Biochemist: The target is a RelE/ParE family type II toxin from an unclassified Flavobacterium: MRYKSFIENLAKEDLREAVKWYDLQQIGLGKKFLATVKKTINQLKSYPDIAQIRYYEVHTAVMEVYPYLIHYYVDPAIKTIIIIGILHTSRDTSIWDKRK

The starting antibody Fv, numbered sequentially along each chain, is: VH: EVKLHQSGAELVNPGASVKISCKAPGYSISRSVLEWVKQRPGHGLEWIGEILALFGRMNYNEKFKDKATFTADTSSNTAYMQLSSLTSDDSAVYYCAKIKLVYWGQGTTVTVSS VL: DIELTQSPSSMYASLGERVTITCKASQDVGDELNWFQQKPGKSPKTLIYHADSRYDGVPSRFSGSGSGQDYSLIISSLEFEDMGIYYCLQNKKIPLTFGGGTKLELK

Computed backbone of the complex, before any changes:
């Protein structure tokens, strides 16, 4: 079953920041990063539950090549994955770890 | 399927503050981006902003950045919007919504007396 | 800010009539366009999300179409319960913005 995706505005901000950073490293690298994000999201739309769950509802999908995680949850009622963050793997997510 | 439940109507004096609550029973409010919307008769609908409590992040509409403050309390699974320095222009129905405005709360009417 | 222009602002229609309401965006919003219905004194009720996906429980007479900057909500055969105000909204870019509404009344 193929789902749709919503990318929350805060995740769009993450994406813009990452694309800008990769373009500063090498012209055109931001486009390659964006293409990999789109590829990963497309895979998640076909397999919404494939990625590891960090919290009961939030999955983290590992991107190919790039050290980034796509944070998302699944809403079966509207057959949609909801992307809430696109964050570097070194980013501290201790906020939810402290809630354990 | 998700139901958003808001606090009841408020009648307040000019210059005061009001705090509106929003809950999503059966769902973690902190893990979802929650939107806030204002509706006045004759002025249509206006997006106030959004909060993702899980990451401690917000976006405010520039028009409302000095009017509205978003918070959340994970222990009570409740999100809040506080409106400050109330004037008659703040009299409106306020909605919480989630998942890019697909799910809507029932609304909270705020009336600022003059 | 992305402006949404709805047409018409109000209309009368007969039971069984096909109703079309349009929404024009000032820039491309892709499939990030919703339609909702609001009855007097009630909260918004989503009809269509992702431009053309019907929300669960919404009658099949409602459909959405369009892409880019031009979108339509279609009621294939108007029923009495369909009276109310219809809005489009875009959720592609902050600030999120709304159409001015279309009041639908029975002829």
């Amino acid at each position: 079953m193929r789902y749709k995706s919503f990318i929350e505005n805060l995740a769009k901000e993450d994406l813009r920041e990452a694309v800008k950073w990769y373009d500063l490293q090498q012209i055109g690298l931001g486009k390659k990063f964006l293409a990999t994000v789109k590829k990963t999201i497309n895979q998640l739309k076909s397999y919404p539950d494939i990625a590891q769950i960090r919290y009961y509802e939030v999955h983290t999908a590992v991107m190919e090549v790039y050290p980034y995680l796509i944070h998302y949850y699944v809403d079966p009622a509207i057959k949609t994955i909801i992307i809430i963050g696109i964050l570097h793997t070194s980013r501290d997510t201790s906020i939810w770890d402290k809630r354990k | 399927e998700v139901k958003l439940h808001q606090s009841g109507a408020e009648l307040v004096n000019p210059g005061a503050s009001v705090k509106i609550s929003c809950k999503a029973p059966g769902y973690s409010i902190s893990r979802s981006v929650l939107e806030w919307v204002k509706q006045r008769p004759g002025h249509g609908l206006e997006w106030i902003g959004e909060i993702l409590a899980l990451f401690g992040r917000m976006n405010y509409n520039e028009k409302f950045k000095d009017k509205a403050t978003f918070t959340a309390d994970t222990s009570s699974n409740t999100a809040y919007m506080q409106l400050s320095s109330l004037t008659s222009d703040d009299s409106a129905v306020y909605y919480c919504a989630k998942i890019k405005l697909v799910y809507w709360g029932q609304g909270t009417t705020v009336t600022v007396s003059s | 800010d992305i402006e949404l222009t709805q047409s018409p602002s109000s209309m009368y229609a007969s039971l069984g009539e096909r109703v079309t309401i349009t929404c024009k965006a000032s820039q491309d919003v892709g499939d990030e366009l919703n339609w909702f219905q609001q009855k007097p004194g009630k909260s918004p009720k989503t009809l269509i999300y992702h431009a053309d996906s019907r929300y669960d429980g919404v009658p099949s007479r409602f459909s959405g179409s369009g892409s880019g900057q031009d979108y339509s909500l279609i009621i294939s055969s108007l029923e009495f319960e369909d009276m109310g105000i219809y809005y489009c909204l875009q959720n592609k870019k902050i600030p999120l913005t709304f159409g001015g509404g279309t009041k639908l009344e029975l002829k």

Structural biologist: All structures and binding outcomes here are computed, not measured.

Biochemist: Would you expect VH K100I with VL S53D to loosen the hold on the target?

Structural biologist: Yes, the predicted hold loosens. In CDR-H3, VH K100 lies against target F6 and hydrogen-bonds to the I7 backbone, whereas isoleucine meets only target E8. VL position 53 loses its hydrogen bond to target K4. Either loss could matter.

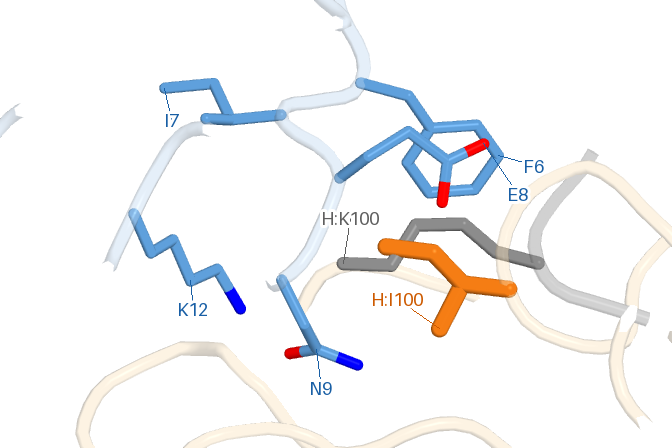
VH K100I near target F6, I7 and E8, with the old side chain gray, the new one orange and target residues blue. Throughout, dashed lines are the polar contacts of just the one model drawn; a bond that most other predictions lack is treated as absent in the text.

Biochemist: Is the predicted effect of VH E50P on affinity positive, negative or null?

Structural biologist: Strongly negative. VH E50, in CDR-H2, sits near the like-charged target E8, yet proline yields no reliable complex. It may distort the backbone supporting the loop.

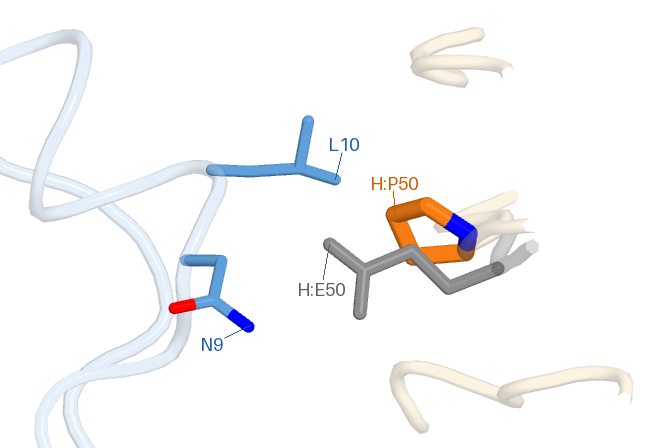
VH E50P with target N9 and L10.

Biochemist: Verdict on VH F55Y with VL I94V?

Structural biologist: Neutral, as modelled. VH F55 nestles among target H71, I84, L87 and W96. Tyrosine adds a hydrogen bond to H71 but loses L87, perhaps an even trade. VL V94 touches target N9 as isoleucine does.

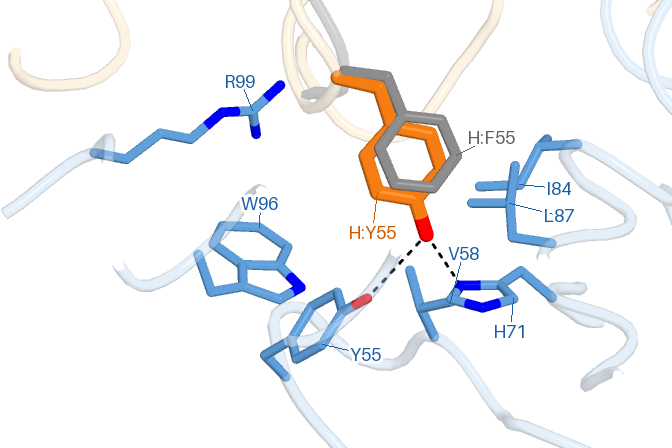
VH F55Y among target H71, I84, L87 and W96.

Biochemist: Is the VH S32M, VL I94S mutant a poorer binder than the running best?

Structural biologist: No, it is predicted to be about equivalent. Methionine gives up VH S32's hydrogen bond to target Y73, while VL S94 replaces packing against target N9 with a hydrogen bond. These may offset each other, or both matter little.

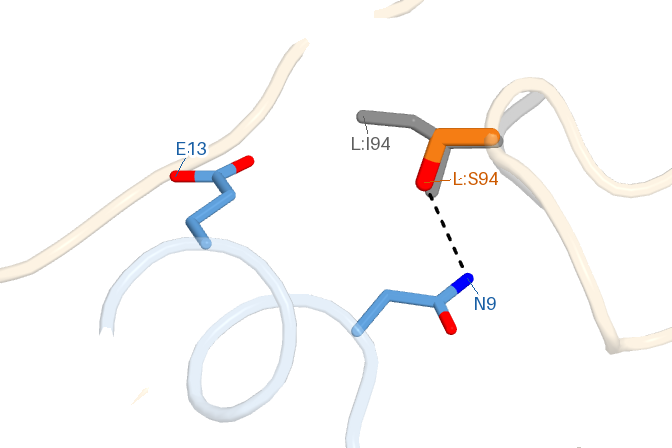
VL I94S beside target N9 and E13.

Biochemist: Does VH V33I show enhanced affinity over the running best?

Structural biologist: No, predicted affinity is greatly diminished. Valine in CDR-H1 rests against target E8; isoleucine also reaches L10, and neighbouring VH S32 loses its bond to target Y73. The previous mutant tolerates losing that bond, so crowding is a likelier explanation.

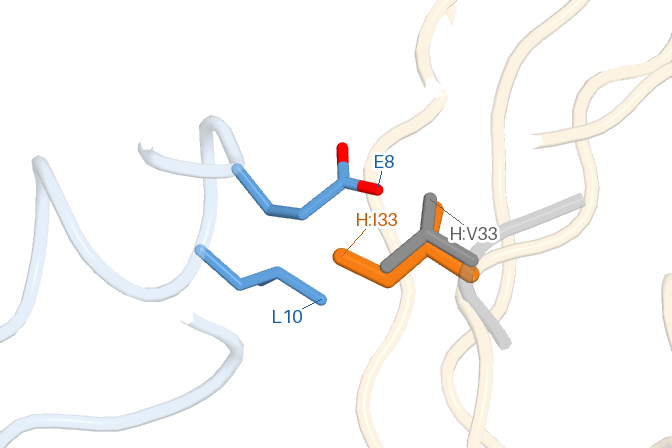
VH V33I beside target E8 and L10.

Biochemist: Would you expect VH E50F with VL L96V to loosen the hold?

Structural biologist: Yes, it loosens in the model. Phenylalanine removes the negative charge near target E8 and meets L10, but VH N59 loses its hydrogen bond to target E13. VL position 96 also stops grazing target N9. The ring may disturb its neighbours, though neither replacement is isolated.

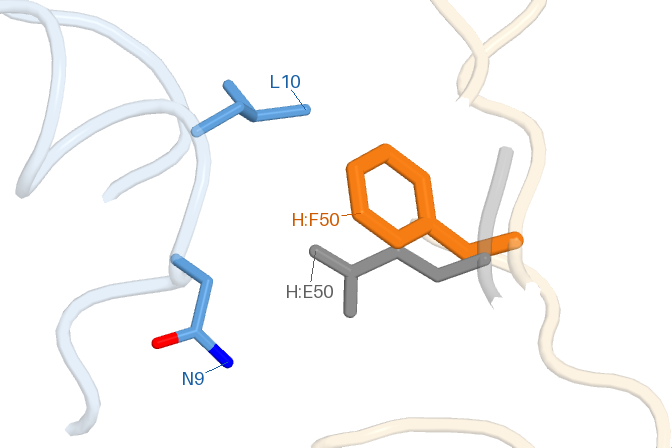
VH E50F with target N9 and L10.

Biochemist: What effect does VH F55Y with VL Y49N have on affinity?

Structural biologist: A large negative one is predicted. The framework residue VL Y49 lies against target I78 and hydrogen-bonds to its backbone; the shorter asparagine does neither. VH Y55 again bonds to target H71, while VH R57 loses its salt bridge to target E13. Since VH F55Y is tolerated earlier, I suspect mainly VL Y49N.

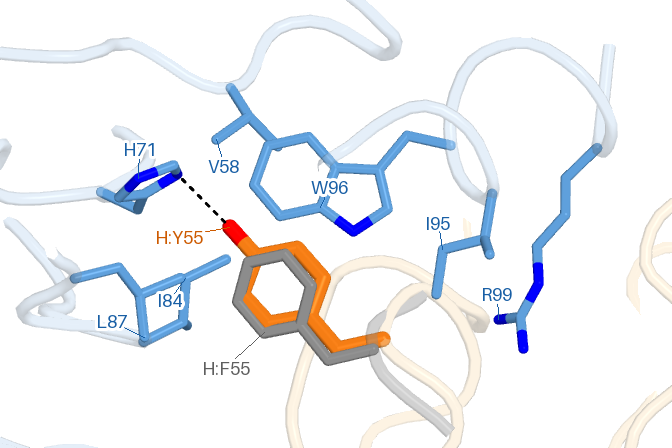
VH F55Y near target H71, I84 and L87.

Biochemist: Verdict on VH I99F with VL E32W?

Structural biologist: Highly detrimental by prediction, with no dependable binding arrangement. VH I99 fits against target F6, D75 and I82, and VL E32 forms a salt bridge with target K12. The large rings may not fit, and tryptophan cannot supply that charge.

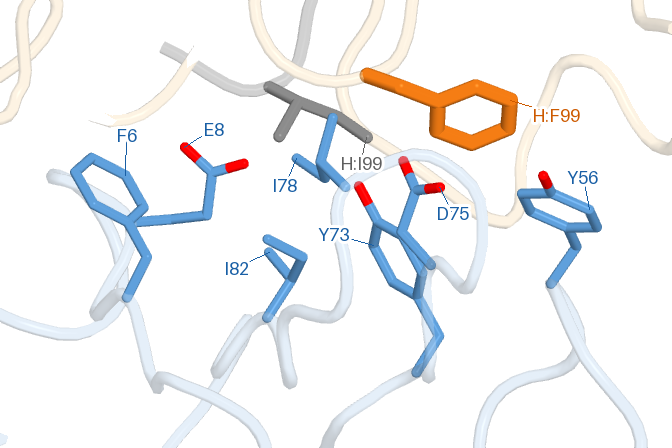
VH I99F near target F6, D75 and I82.

Biochemist: Is the VH Y27M, VH E50R mutant a poorer binder than the running best?

Structural biologist: Yes, a far poorer one is predicted, and its placement is uncertain. VH Y27 has no stable target contact to lose. Arginine at VH 50 might seem to complement target E8, but its length may be hard to accommodate.

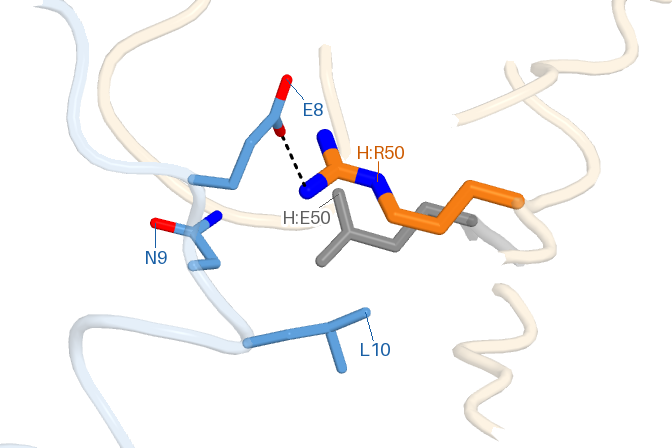
VH E50R near target E8, N9 and L10.

Biochemist: Does VH L52I enhance affinity?

Structural biologist: No, computed affinity falls sharply. Leucine in CDR-H2 touches target L10, and isoleucine adds I84. However, VH S32 loses its bond to target Y73, and VH I99 leaves target D75. Branching nearer the backbone may shift the loops, though the contacts hardly explain so large a drop.

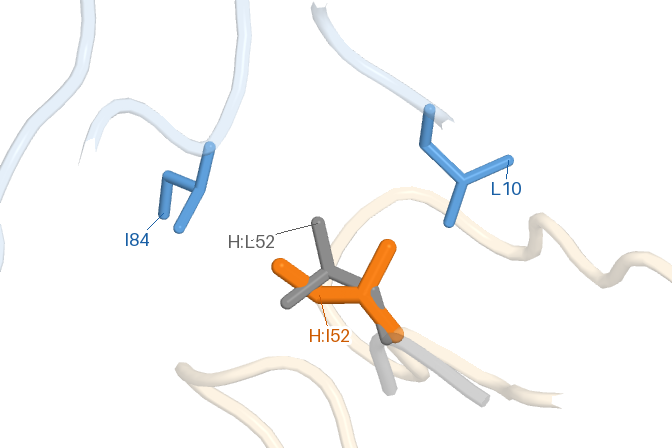
VH L52I beside target L10 and I84.

Biochemist: Would you expect VH S30A with VH K98M to loosen the hold?

Structural biologist: No, the predicted hold tightens, making this the running best. In CDR-H1, alanine settles against target Y56, where serine has no lasting contact, and VH R31 gains a hydrogen bond to that residue's backbone. VH position 98 stops brushing target Y73, while VH Y27 now engages target Y73 and D75. CDR-H1 seems better seated, but either replacement could be responsible.

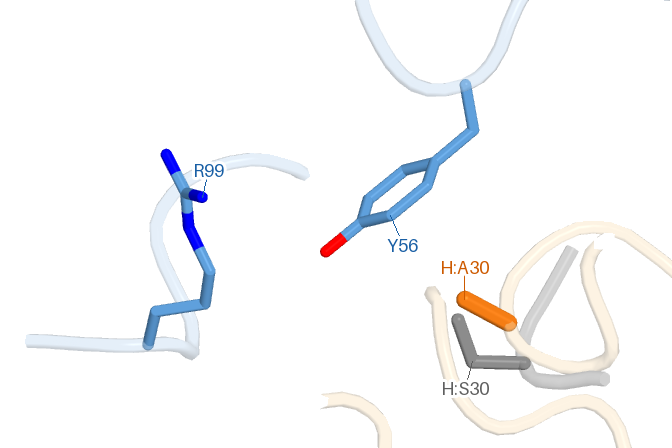
VH S30A with target Y56 and R99.

Biochemist: Is the effect of VH I99N positive, negative or null?

Structural biologist: Positive in the prediction, so it is carried forward. In the running best, isoleucine touches target F6, Y73 and I82. Asparagine gives up F6, keeps the other two, and hydrogen-bonds to Y73 and D75. A compact amide apparently suits those polar groups better. VL H50 also gains a bond to target T80, although VH Y27 loses its new contacts.

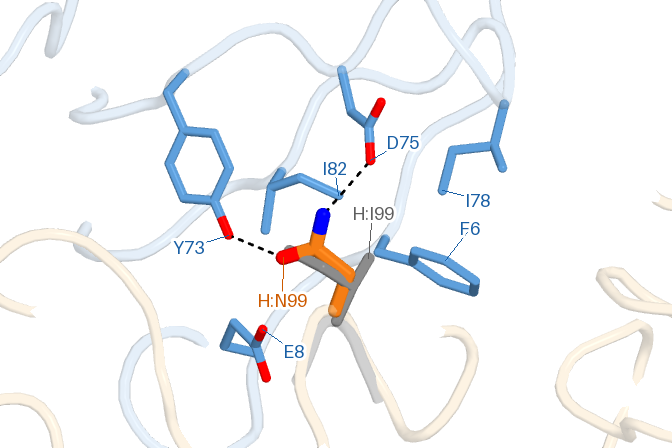
VH I99N among target F6, Y73, D75 and I82.

Biochemist: Verdict on VH R57Q with VL Y49W?

Structural biologist: Very detrimental to predicted binding. Glutamine still touches target L10 but loses arginine's bond to its backbone and the salt bridges to target E13 and D14. Tryptophan spreads across target K4, F6, I78 and T80 but forfeits the I78 backbone bond. The broader packing seemingly cannot repay these polar losses.

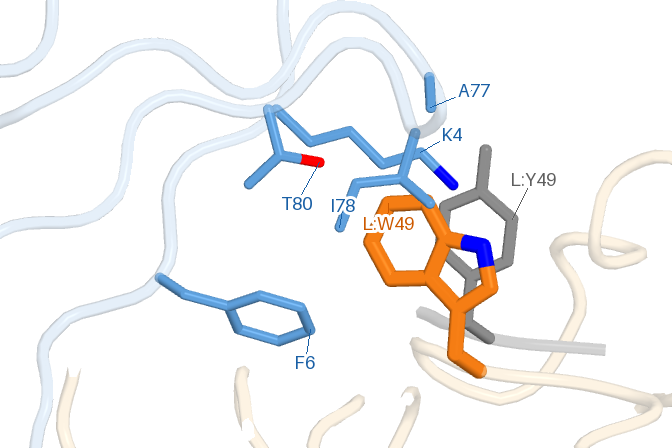
VL Y49W near target K4, F6, I78 and T80.

Biochemist: Is the VH K100E, VL N91L mutant a poorer binder than the running best?

Structural biologist: Yes, poorer as modelled. Glutamate removes the positive charge near target K12 but loses the I7 backbone bond and the E8 contact. VL L91 firms up faint contacts with target F6 and K12, while VH V102 and VL H50 lose target F6. Both mutants replacing VH K100 lose the I7 bond, suggesting it matters, though each carries a second replacement.

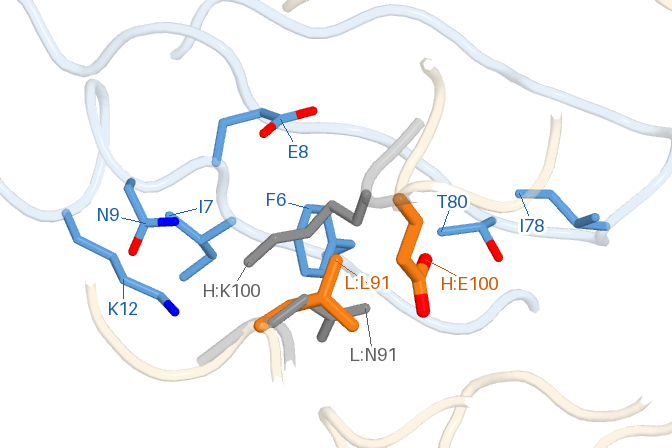
VH K100E and VL N91L near target F6, I7, E8 and K12.

Biochemist: Does VH S28A with VH M58R enhance affinity?

Structural biologist: No, predicted affinity is comparable. Alanine sits more firmly against target Y56 than serine, and arginine drops methionine's marginal contact with target L10. VH R31 loses a salt bridge to target E57, and VH F55 leaves target W96. Small gains and losses may cancel.

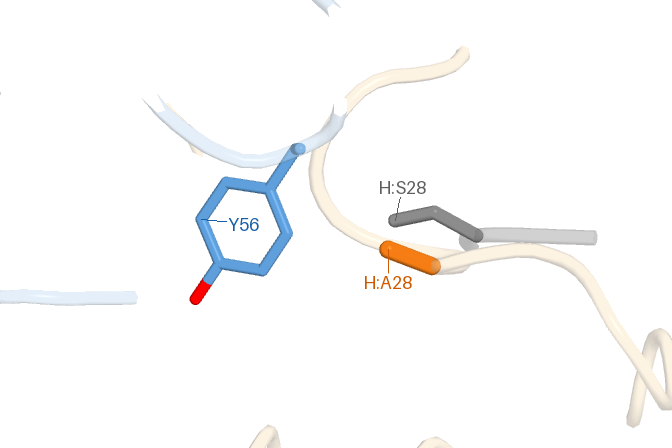
VH S28A beside target Y56.

Biochemist: Would you expect VH S28D with VH N59V to loosen the hold?

Structural biologist: Yes, markedly, according to the model. Aspartate rests on target Y56. Valine meets target L10 but cannot keep asparagine's hydrogen bond to target E13, and VH R57 loses its bridge there too. Leaving that carboxylate without these partners plausibly costs most.

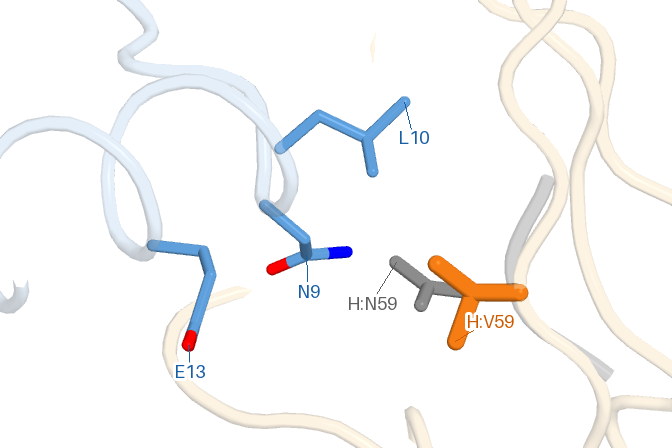
VH N59V near target N9, L10 and E13.

Biochemist: What effect does VH Y27S with VH L54I have on affinity?

Structural biologist: A positive predicted effect, giving a new running best. Serine removes a ring that only skims target Y73 and D75. In CDR-H2, leucine touches only target Y56, while isoleucine also reaches target Y55 and R99. That wider packing may outweigh VH R31's lost bridge to target E57, but the replacements cannot be credited separately.

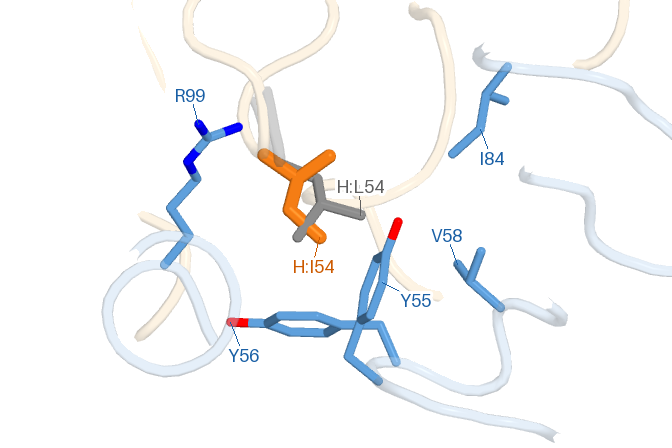
VH L54I near target Y55, Y56 and R99.

Biochemist: Which design is best overall?

Structural biologist: That one, carrying VH Y27S, S30A, L54I, K98M and I99N with VL unchanged. It is predicted to bind far better than the start, with a confidently modelled interface: VH: EVKLHQSGAELVNPGASVKISCKAPGSSIARSVLEWVKQRPGHGLEWIGEILAIFGRMNYNEKFKDKATFTADTSSNTAYMQLSSLTSDDSAVYYCAMNKLVYWGQGTTVTVSS VL: DIELTQSPSSMYASLGERVTITCKASQDVGDELNWFQQKPGKSPKTLIYHADSRYDGVPSRFSGSGSGQDYSLIISSLEFEDMGIYYCLQNKKIPLTFGGGTKLELK

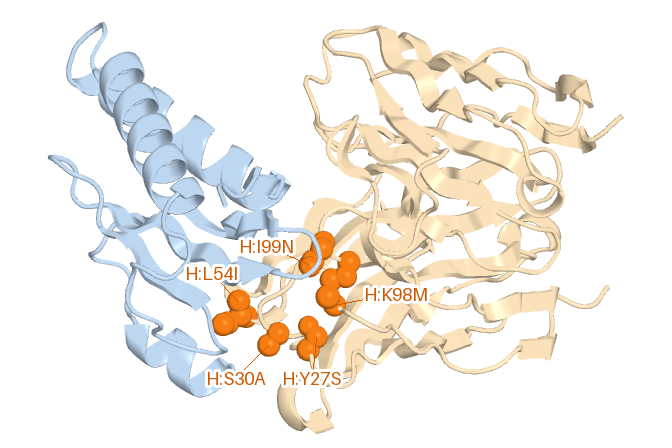
The final complex, with the target pale blue, the binder pale orange and side chains differing from the start as orange spheres.

Biochemist: What does this target want from a binder?

Structural biologist: The predictions favor well-placed polar partners alongside close-fitting nonpolar ones. The clearest case is a compact amide at VH 99, bonding to target Y73 and D75. Paired replacements support keeping VH R57 and N59 facing the acidic target patch at E13 and D14, VH K100 at the target I7 backbone, VL Y49 at target I78, and perhaps VL E32 opposite target K12.

For packing, they favor an aromatic at VH 55 against target H71 and I84, and probably VH A30 and I54 around target Y56. VL 94 appears tolerant.

Avoid isoleucine at VH 33 or 52, where even conservative replacements fare badly, and be wary of proline or bulky residues at VH 50, despite the like charges there. Extra packing that sacrifices salt bridges or backbone hydrogen bonds tends to lower predicted affinity.